# Designing a nanobody against an HPt domain-containing protein

A phenylalanine on a helix near the target's N-terminus sits among hydrophobic and acidic neighbours at the binding site. The target is an HPt domain-containing protein from unclassified Ignavibacteriota, and the binder is a nanobody. No design here has been made or tested; all structures and outcomes are computed.

Target sequence: MQLPNDPFVLELLPEFIEDWIVKLNTEYIEFKAKKDLESMYRLAHTMKGSSYQFGFADLGDIGVEMMAQVKSDDWDGLEQNKEKFRIRLLEIQDFLSQNS

Starting binder: QVQLVETGGGLVQPGGSLRLSCAASGFTFSDYVAGWARQVPGKGLEWVSYITRDGTPHYQDSVKGRFTISRDNAKSTVYLQMNSLKPEDTAVYYCATLGYDKDTGMLRRSWGQGTQVTVSS

Backbone model:
């Protein structure tokens, strides 16, 4: 598992993970149910930027794919990528709990 | 405007003490992790100490027991009390803050300009 080297970023990593789990269980579900493309695009854009800042290129790339999927009205692809993102967050969370 | 202003650096004899202060302005200091990194000649930048938002201190092994970090959220200030200073503590010390803004999903990082600490006979 590759973690960020900056201890300040590491200190905030649990909060990032927790925040995104909440966002996926609240905002994502709401925007999907309402077919709110504009809000979903902004969520994916935030996912991209936030993930890159924490040093997780794989998570940031999921955000980029979701932005394209919003523009193509691909709700099935969005759901698949949302699950990939969630699974990856849980893997990082489990790693942190075993190494604290 | 976001600003971190360090004070307290200088020249001190081995075994001496210095207290660094970093006054923050332009943001809600109490929401941020705060701390100190140092630039040691020939070794690059390394973290020294940081203190969580609720006041839990953390230290690099080489300074533990000699340095004490604290914060005063009412004054928006983080302090580093450096005791039993050694020549290897000679470095430029930088104040740093970092926070996670859930509303924007962005990390917010700030650095001070640095203050020189020189430990020499």
């Amino acid at each position: 598992m590759q973690l960020p080297n900056d201890p300040f970023v590491l200190e905030l990593l649990p909060e990032f993970i927790e925040d995104w789990i909440v966002k996926l269980n609240t905002e994502y579900i709401e925007f999907k149910a309402k077919k709110d493309l504009e809000s979903m695009y902004r969520l994916a854009h935030t996912m991209k930027g936030s993930s890159y800042q924490f040093g997780f290129a794989d998570l940031g790339d999921i955000g980029v794919e979701m932005m394209a999927q919003v523009k193509s009205d691909d709700w099935d692809g969005l759901e698949q990528n949302k699950e990939k993102f969630r699974i990856r967050l849980l893997e990082i969370q489990d790693f942190l709990s075993q190494n604290s | 405007q976001v600003q971190l202003v360090e004070t307290g650096g200088g020249l001190v004899q081995p075994g001496g003490s210095l207290r660094l202060s970093c006054a923050a302005s332009g943001f809600t200091f109490s929401d941020y992790v705060a701390g100190w990194a140092r630039q040691v000649p020939g070794k690059g930048l390394e973290w020294v100490s940081y203190i969580t938002r609720d006041g839990t201190p953390h230290y690099q092994d080489s300074v533990k027991g000699r340095f004490t970090i604290s914060r005063d959220n009412a004054k928006s200030t983080v302090y580093l009390q450096m005791n039993s200073l050694k020549p290897e503590d000679t470095a430029v010390y930088y104040c740093a803050t970092l926070g996670y803004d859930k509303d924007t999903g962005m990390l917010r990082r700030s650095w001070g300009q640095g203050t020189q600490v020189t430990v020499s006979s």

Numbering is sequential along each chain and follows no antibody scheme. Each trial makes a change to the template, the best design so far.

Trial 1. Problem: Does Gly35Asp, in CDR1, affect binding? Solution: It seems to: predicted binding weakens. Glycine only grazes target Phe8, whereas aspartate presses against it. Binder Val33 and Trp47 lose hydrophobic contacts, despite gains in CDR3. A charge beside this aromatic ring is probably unwelcome.

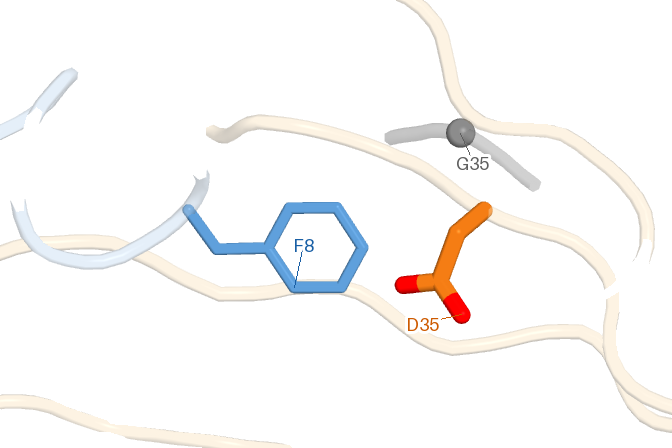
Gly35Asp beside target Phe8, with the old side chain gray, the new one orange and target residues blue. Only one of the repeated predictions is pictured each time, with dashes for its possible hydrogen bonds; the text goes by what most predictions agree on, which may be fewer bonds.

Trial 2. Problem: Is the Arg53Tyr version, changed in CDR2, a better binder than the template? Solution: No, it is predicted to be poorer. Arginine forms a salt bridge with target Glu15, which the neutral tyrosine hardly reaches. Losing the charge pair is the likely cost.

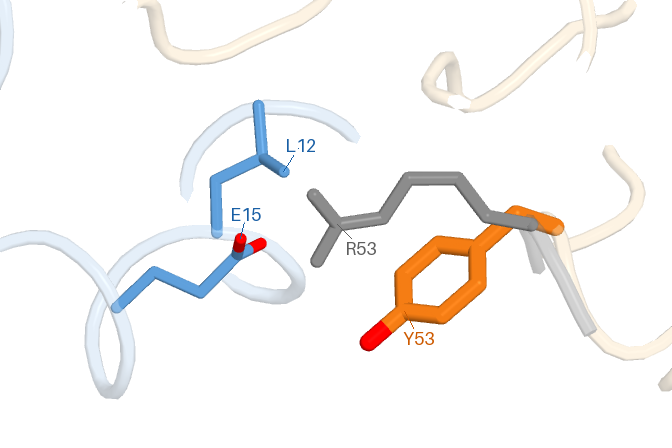
Arg53Tyr with target Leu12 and Glu15.

Trial 3. Problem: Give a verdict on Arg109Lys, in CDR3: tighter, looser or the same? Solution: Looser, by prediction. Both side chains form a salt bridge with Asp6, in a target loop, so charge alone does not explain it. Binder Met106 gains contacts, but Val33 and Ala96 lose target Phe8, which may matter more.

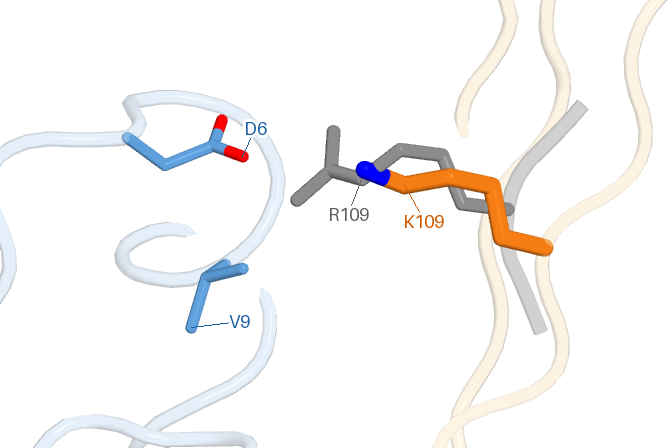
Arg109Lys with target Asp6 and Val9.

Trial 4. Problem: Does Gly105Phe, in CDR3, alter binding? Solution: It doesn't appear to in the model. Glycine's backbone hydrogen bond to target Ser50 gives way to ring packing against Phe16, Asp19, Trp20, Lys23, Thr46 and Ser50. Binder Tyr100 and Lys102 rearrange and stop packing against target Asp19, so gains and losses may cancel.

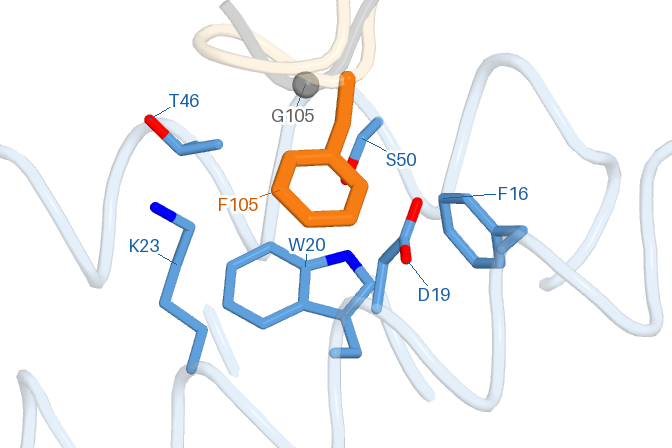
Gly105Phe with target Phe16, Asp19, Trp20, Lys23, Thr46 and Ser50.

Trial 5. Problem: Does the Gly35Gln version, changed in CDR1, outperform the template? Solution: No, it is expected to bind less well. Glutamine rests against target Phe8, which glycine only skims, and binder Ala96 loses that ring. Since neutral glutamine and charged aspartate both hurt, bulk or polarity is a likelier cause than charge alone.

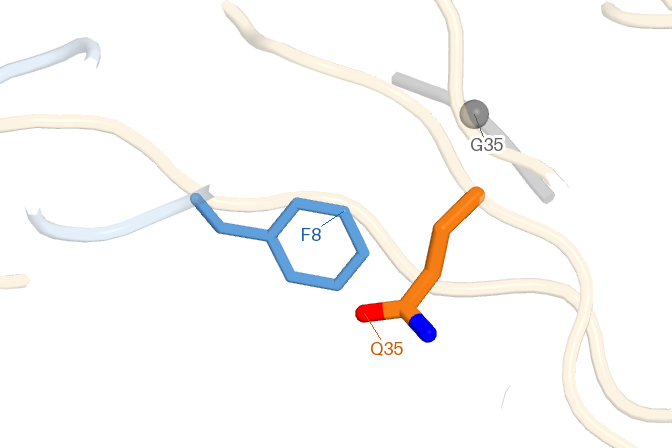
Gly35Gln beside target Phe8.

Trial 6. Problem: Is binding tighter, looser or the same with Arg53Lys, in CDR2? Solution: Tighter, as modelled. Lysine keeps arginine's salt bridge to target Glu15, and the contacts do not reveal why it does better. Lys53 enters the template.

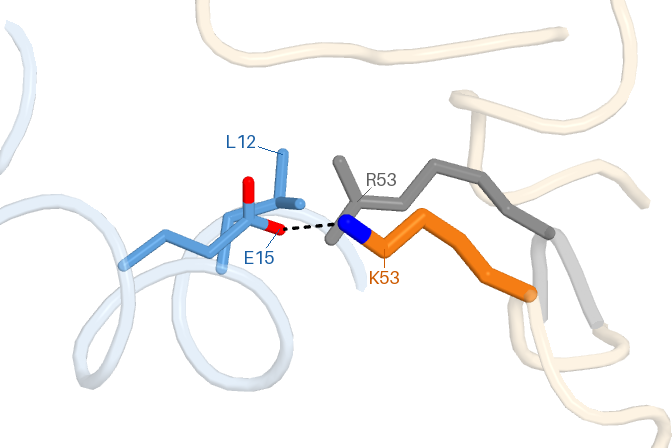
Arg53Lys with target Leu12 and Glu15.

Trial 7. Problem: Does Leu98Phe, in CDR3, affect binding? Solution: It seems to: predicted binding weakens sharply. Leucine nestles against target Phe8, Val9 and Leu12, while phenylalanine keeps only Phe8. Binder Val33 and Ala96 also lose their hold on this patch, suggesting that the rigid ring fits poorly despite being hydrophobic.

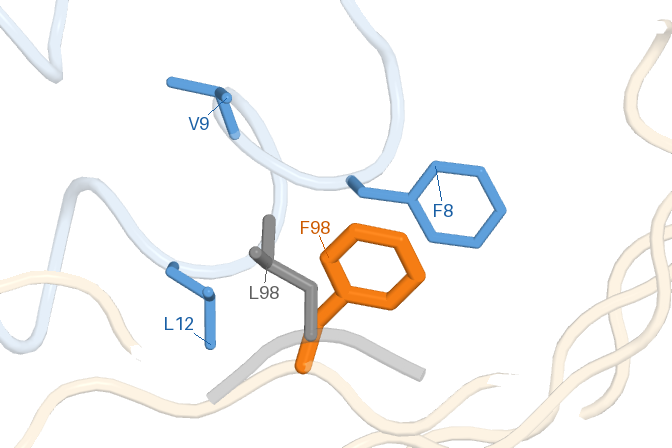
Leu98Phe with target Phe8, Val9 and Leu12.

Trial 8. Problem: Is the Arg108His version, changed in CDR3, better than the template? Solution: No, they are predicted to be on par. Neither side chain makes lasting contact with the target. Binder Gly105 loses its backbone hydrogen bond to target Ser50, at no evident cost.

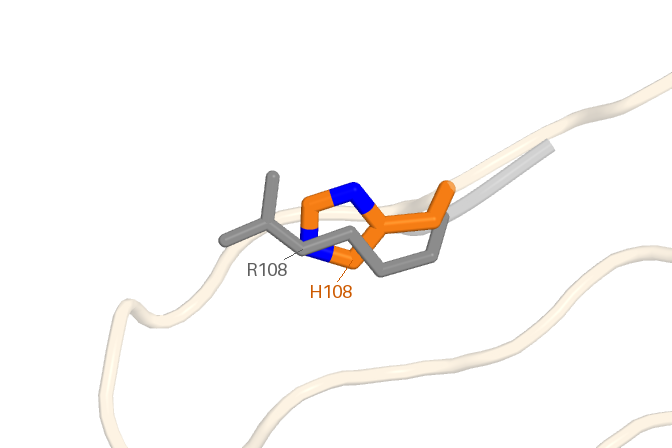
Arg108His, with no target residue near enough to draw.

Trial 9. Problem: What is the verdict on Tyr100Gln, in CDR3? Solution: Much looser, by prediction. Tyrosine lies against target Glu15, Phe16, Asp19 and Phe54 and hydrogen-bonds to Asp19 and Trp20. Glutamine retains only the phenylalanine contacts, and binder Lys102 loses target Asp19 and Lys23. The tyrosine probably anchors this stretch of loop.

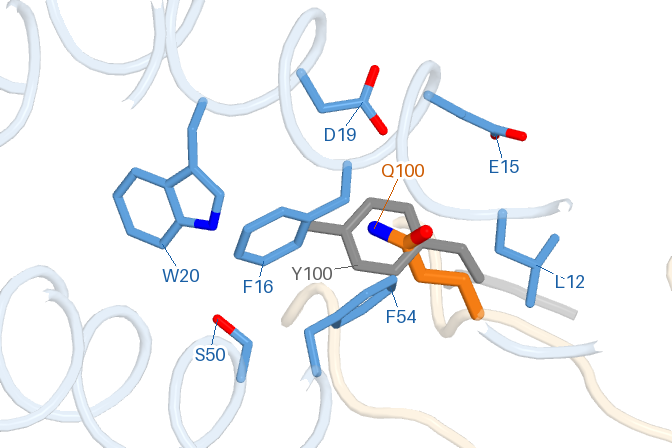
Tyr100Gln with target Glu15, Phe16, Asp19, Trp20 and Phe54.

Trial 10. Problem: Does Leu107Asn, in CDR3, alter binding? Solution: It seems to: computed binding falls steeply. Leucine covers target Val9, Gln53 and Phe54, with a backbone hydrogen bond to Gln53. Asparagine adds a hydrogen bond to Gln53 but loses Val9, and binder Val33 loses target Leu12. The polar gain apparently cannot replace hydrophobic packing.

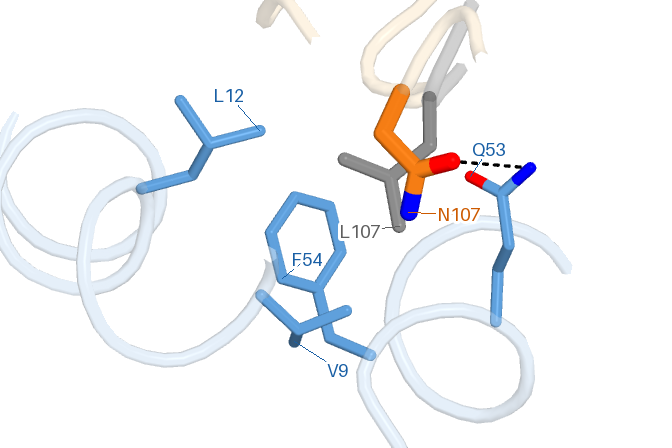
Leu107Asn with target Val9, Leu12, Gln53 and Phe54.

Trial 11. Problem: Does the Tyr100Arg version, changed in CDR3, beat the template? Solution: No, it is predicted to be far poorer. Arginine forms salt bridges with target Glu15 and Asp19 but gives up tyrosine's contacts with Phe16, Trp20 and Phe54. As with glutamine, binder Lys102 loses its grip. Matching the nearby charges seems no substitute for the ring and its hydroxyl.

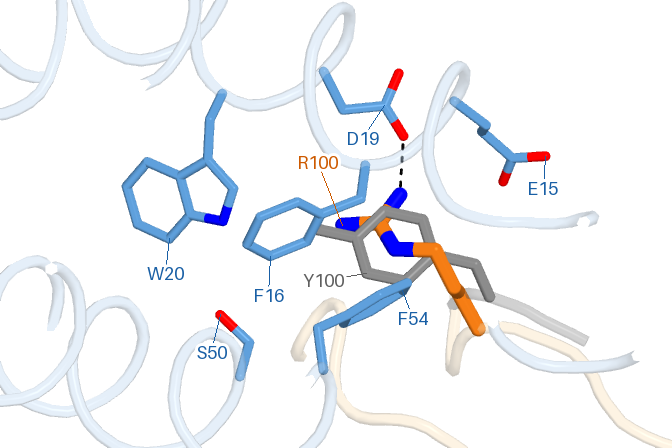
Tyr100Arg with target Glu15, Phe16, Asp19, Trp20 and Phe54.

Trial 12. Problem: Is binding tighter, looser or the same with Gly99Lys, in CDR3? Solution: Tighter, as modelled. Both residues merely brush target Leu12. Binder Tyr50 gains a hydrogen bond to target Glu11, while binder Gly105 loses its bond to target Ser50. The benefit may be indirect, through loop shape or attraction to the acidic surface. Lys99 joins the template.

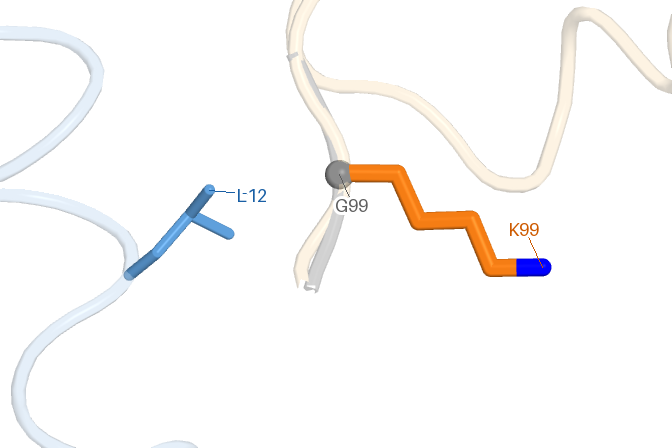
Gly99Lys near target Leu12.

Trial 13. Problem: Does Gly105Asn, in CDR3, affect binding? Solution: It seems to: predicted binding weakens greatly. Glycine now only skims target Thr46, Ser50 and Gln53, whereas asparagine hydrogen-bonds to Asp19 and meets Trp20, Lys23 and Thr46. These added contacts do not explain the drop. Size alone is an unlikely cause, since phenylalanine is tolerated in an earlier template.

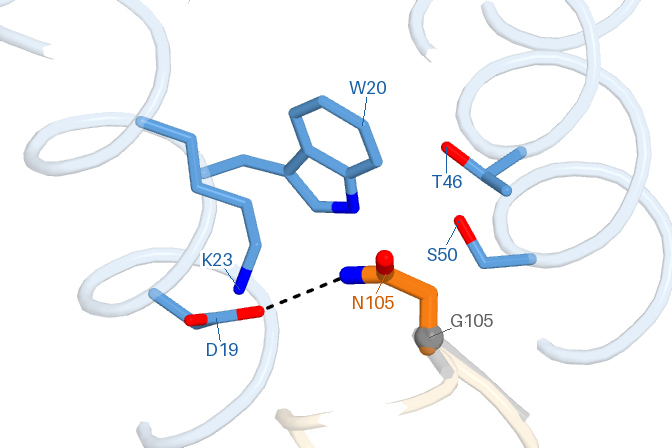
Gly105Asn with target Asp19, Trp20, Lys23, Thr46 and Ser50.

Trial 14. Problem: Is the Val33Ala version, changed in CDR1, better than the template? Solution: No, it is expected to bind far less well. Valine touches target Phe8 and Leu12, but alanine holds neither, and binder Lys53 loses its salt bridge to target Glu15. The shorter side chain probably leaves a gap that new CDR3 contacts cannot offset.

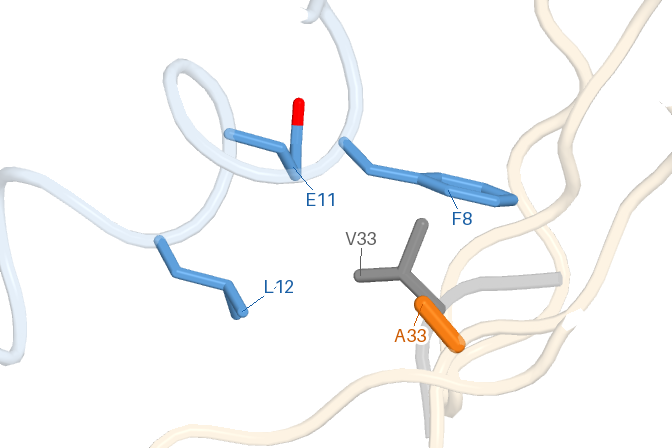
Val33Ala with target Phe8, Glu11 and Leu12.

Trial 15. Problem: What is the verdict on Thr104Asp, in CDR3? Solution: About the same, by prediction. Either residue makes only glancing contact with target Thr46, so the added charge probably stays in solvent.

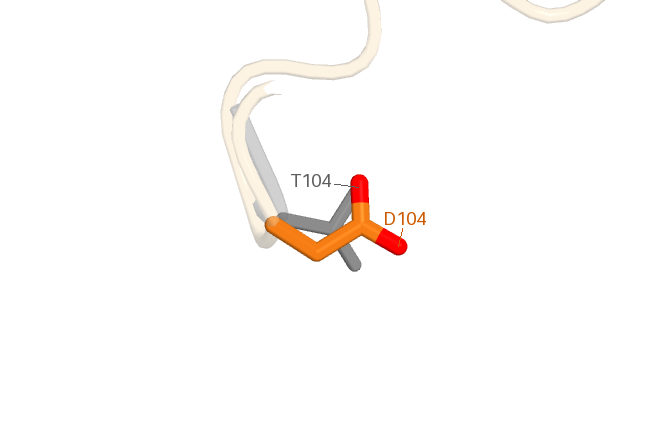
Thr104Asp, with no target residue close enough to show.

Trial 16. Problem: Does Lys53Tyr, in CDR2, alter binding? Solution: It seems to: modelled binding weakens. Tyrosine leans on target Glu15 and hydrogen-bonds to it, replacing lysine's salt bridge, while binder Val33 loses target Phe8. Together with trial 2, this suggests that Glu15 prefers a positive partner.

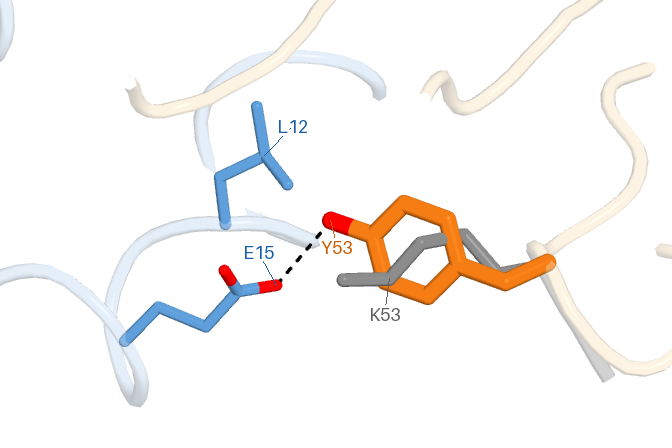
Lys53Tyr with target Leu12 and Glu15.

Trial 17. Problem: Does the Tyr50Trp version, changed in CDR2, outperform the template? Solution: Yes, it is predicted to be the better binder. Tryptophan preserves tyrosine's packing against target Pro7, Phe8 and Glu11 and its hydrogen bond to Glu11. Binder His58 gains a hydrogen bond to Glu11 too, which may help, as may the broader ring. Trp50 is kept.

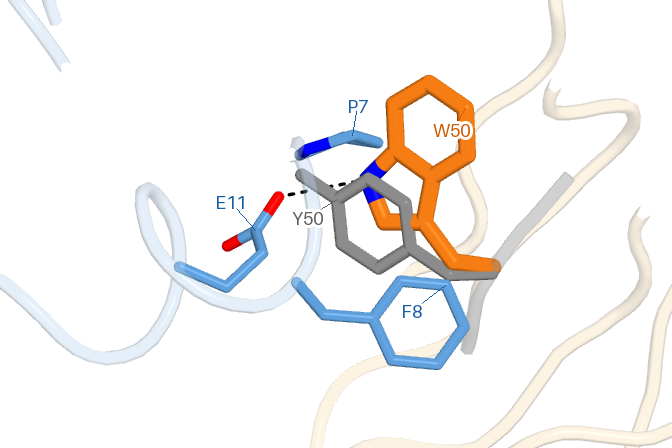
Tyr50Trp with target Pro7, Phe8 and Glu11.

The best design overall carries Tyr50Trp/Arg53Lys/Gly99Lys. It is predicted to bind far better than the starting nanobody, and its interface is modelled with confidence.

Final binder: QVQLVETGGGLVQPGGSLRLSCAASGFTFSDYVAGWARQVPGKGLEWVSWITKDGTPHYQDSVKGRFTISRDNAKSTVYLQMNSLKPEDTAVYYCATLKYDKDTGMLRRSWGQGTQVTVSS

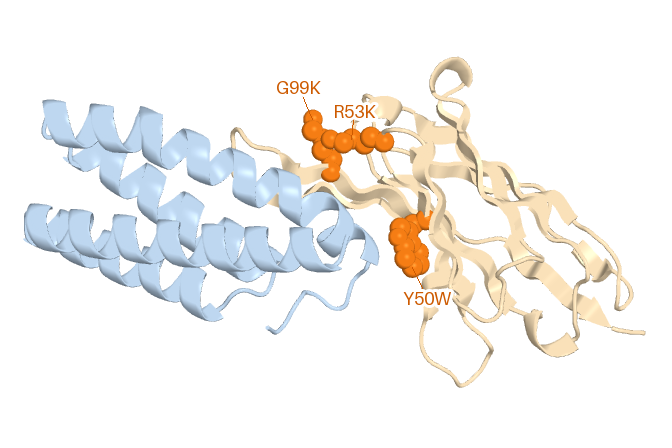
The whole final complex, with the target pale blue, the binder pale orange and side chains that differ from the start as orange spheres.

What does this target want? The predictions favor close hydrophobic packing over its Phe8, Val9 and Leu12, supplied by binder Val33, Leu98 and Leu107, with Trp47 and Ala96 also meeting Phe8 and glycine kept at position 35. They favor binder Tyr100, whose ring and hydroxyl together suit target Phe16, Phe54, Asp19 and Trp20. For the target's acidic residues, they favor binder Trp50 at Glu11, Lys53 at Glu15 and Arg109 at Asp6. Lysine at binder position 99 is also preferred, despite little direct contact.

In the binder, the predictions argue against shrinking Val33, putting a ring at 98, adding polar bulk at 35, placing asparagine at 105 or 107, removing the positive charge at 53, or trading Tyr100 for glutamine or arginine. Positions 104 and 108 tolerate the changes tried. Throughout, the predictions favor preserving the hydrophobic fit over adding polar contacts at its expense.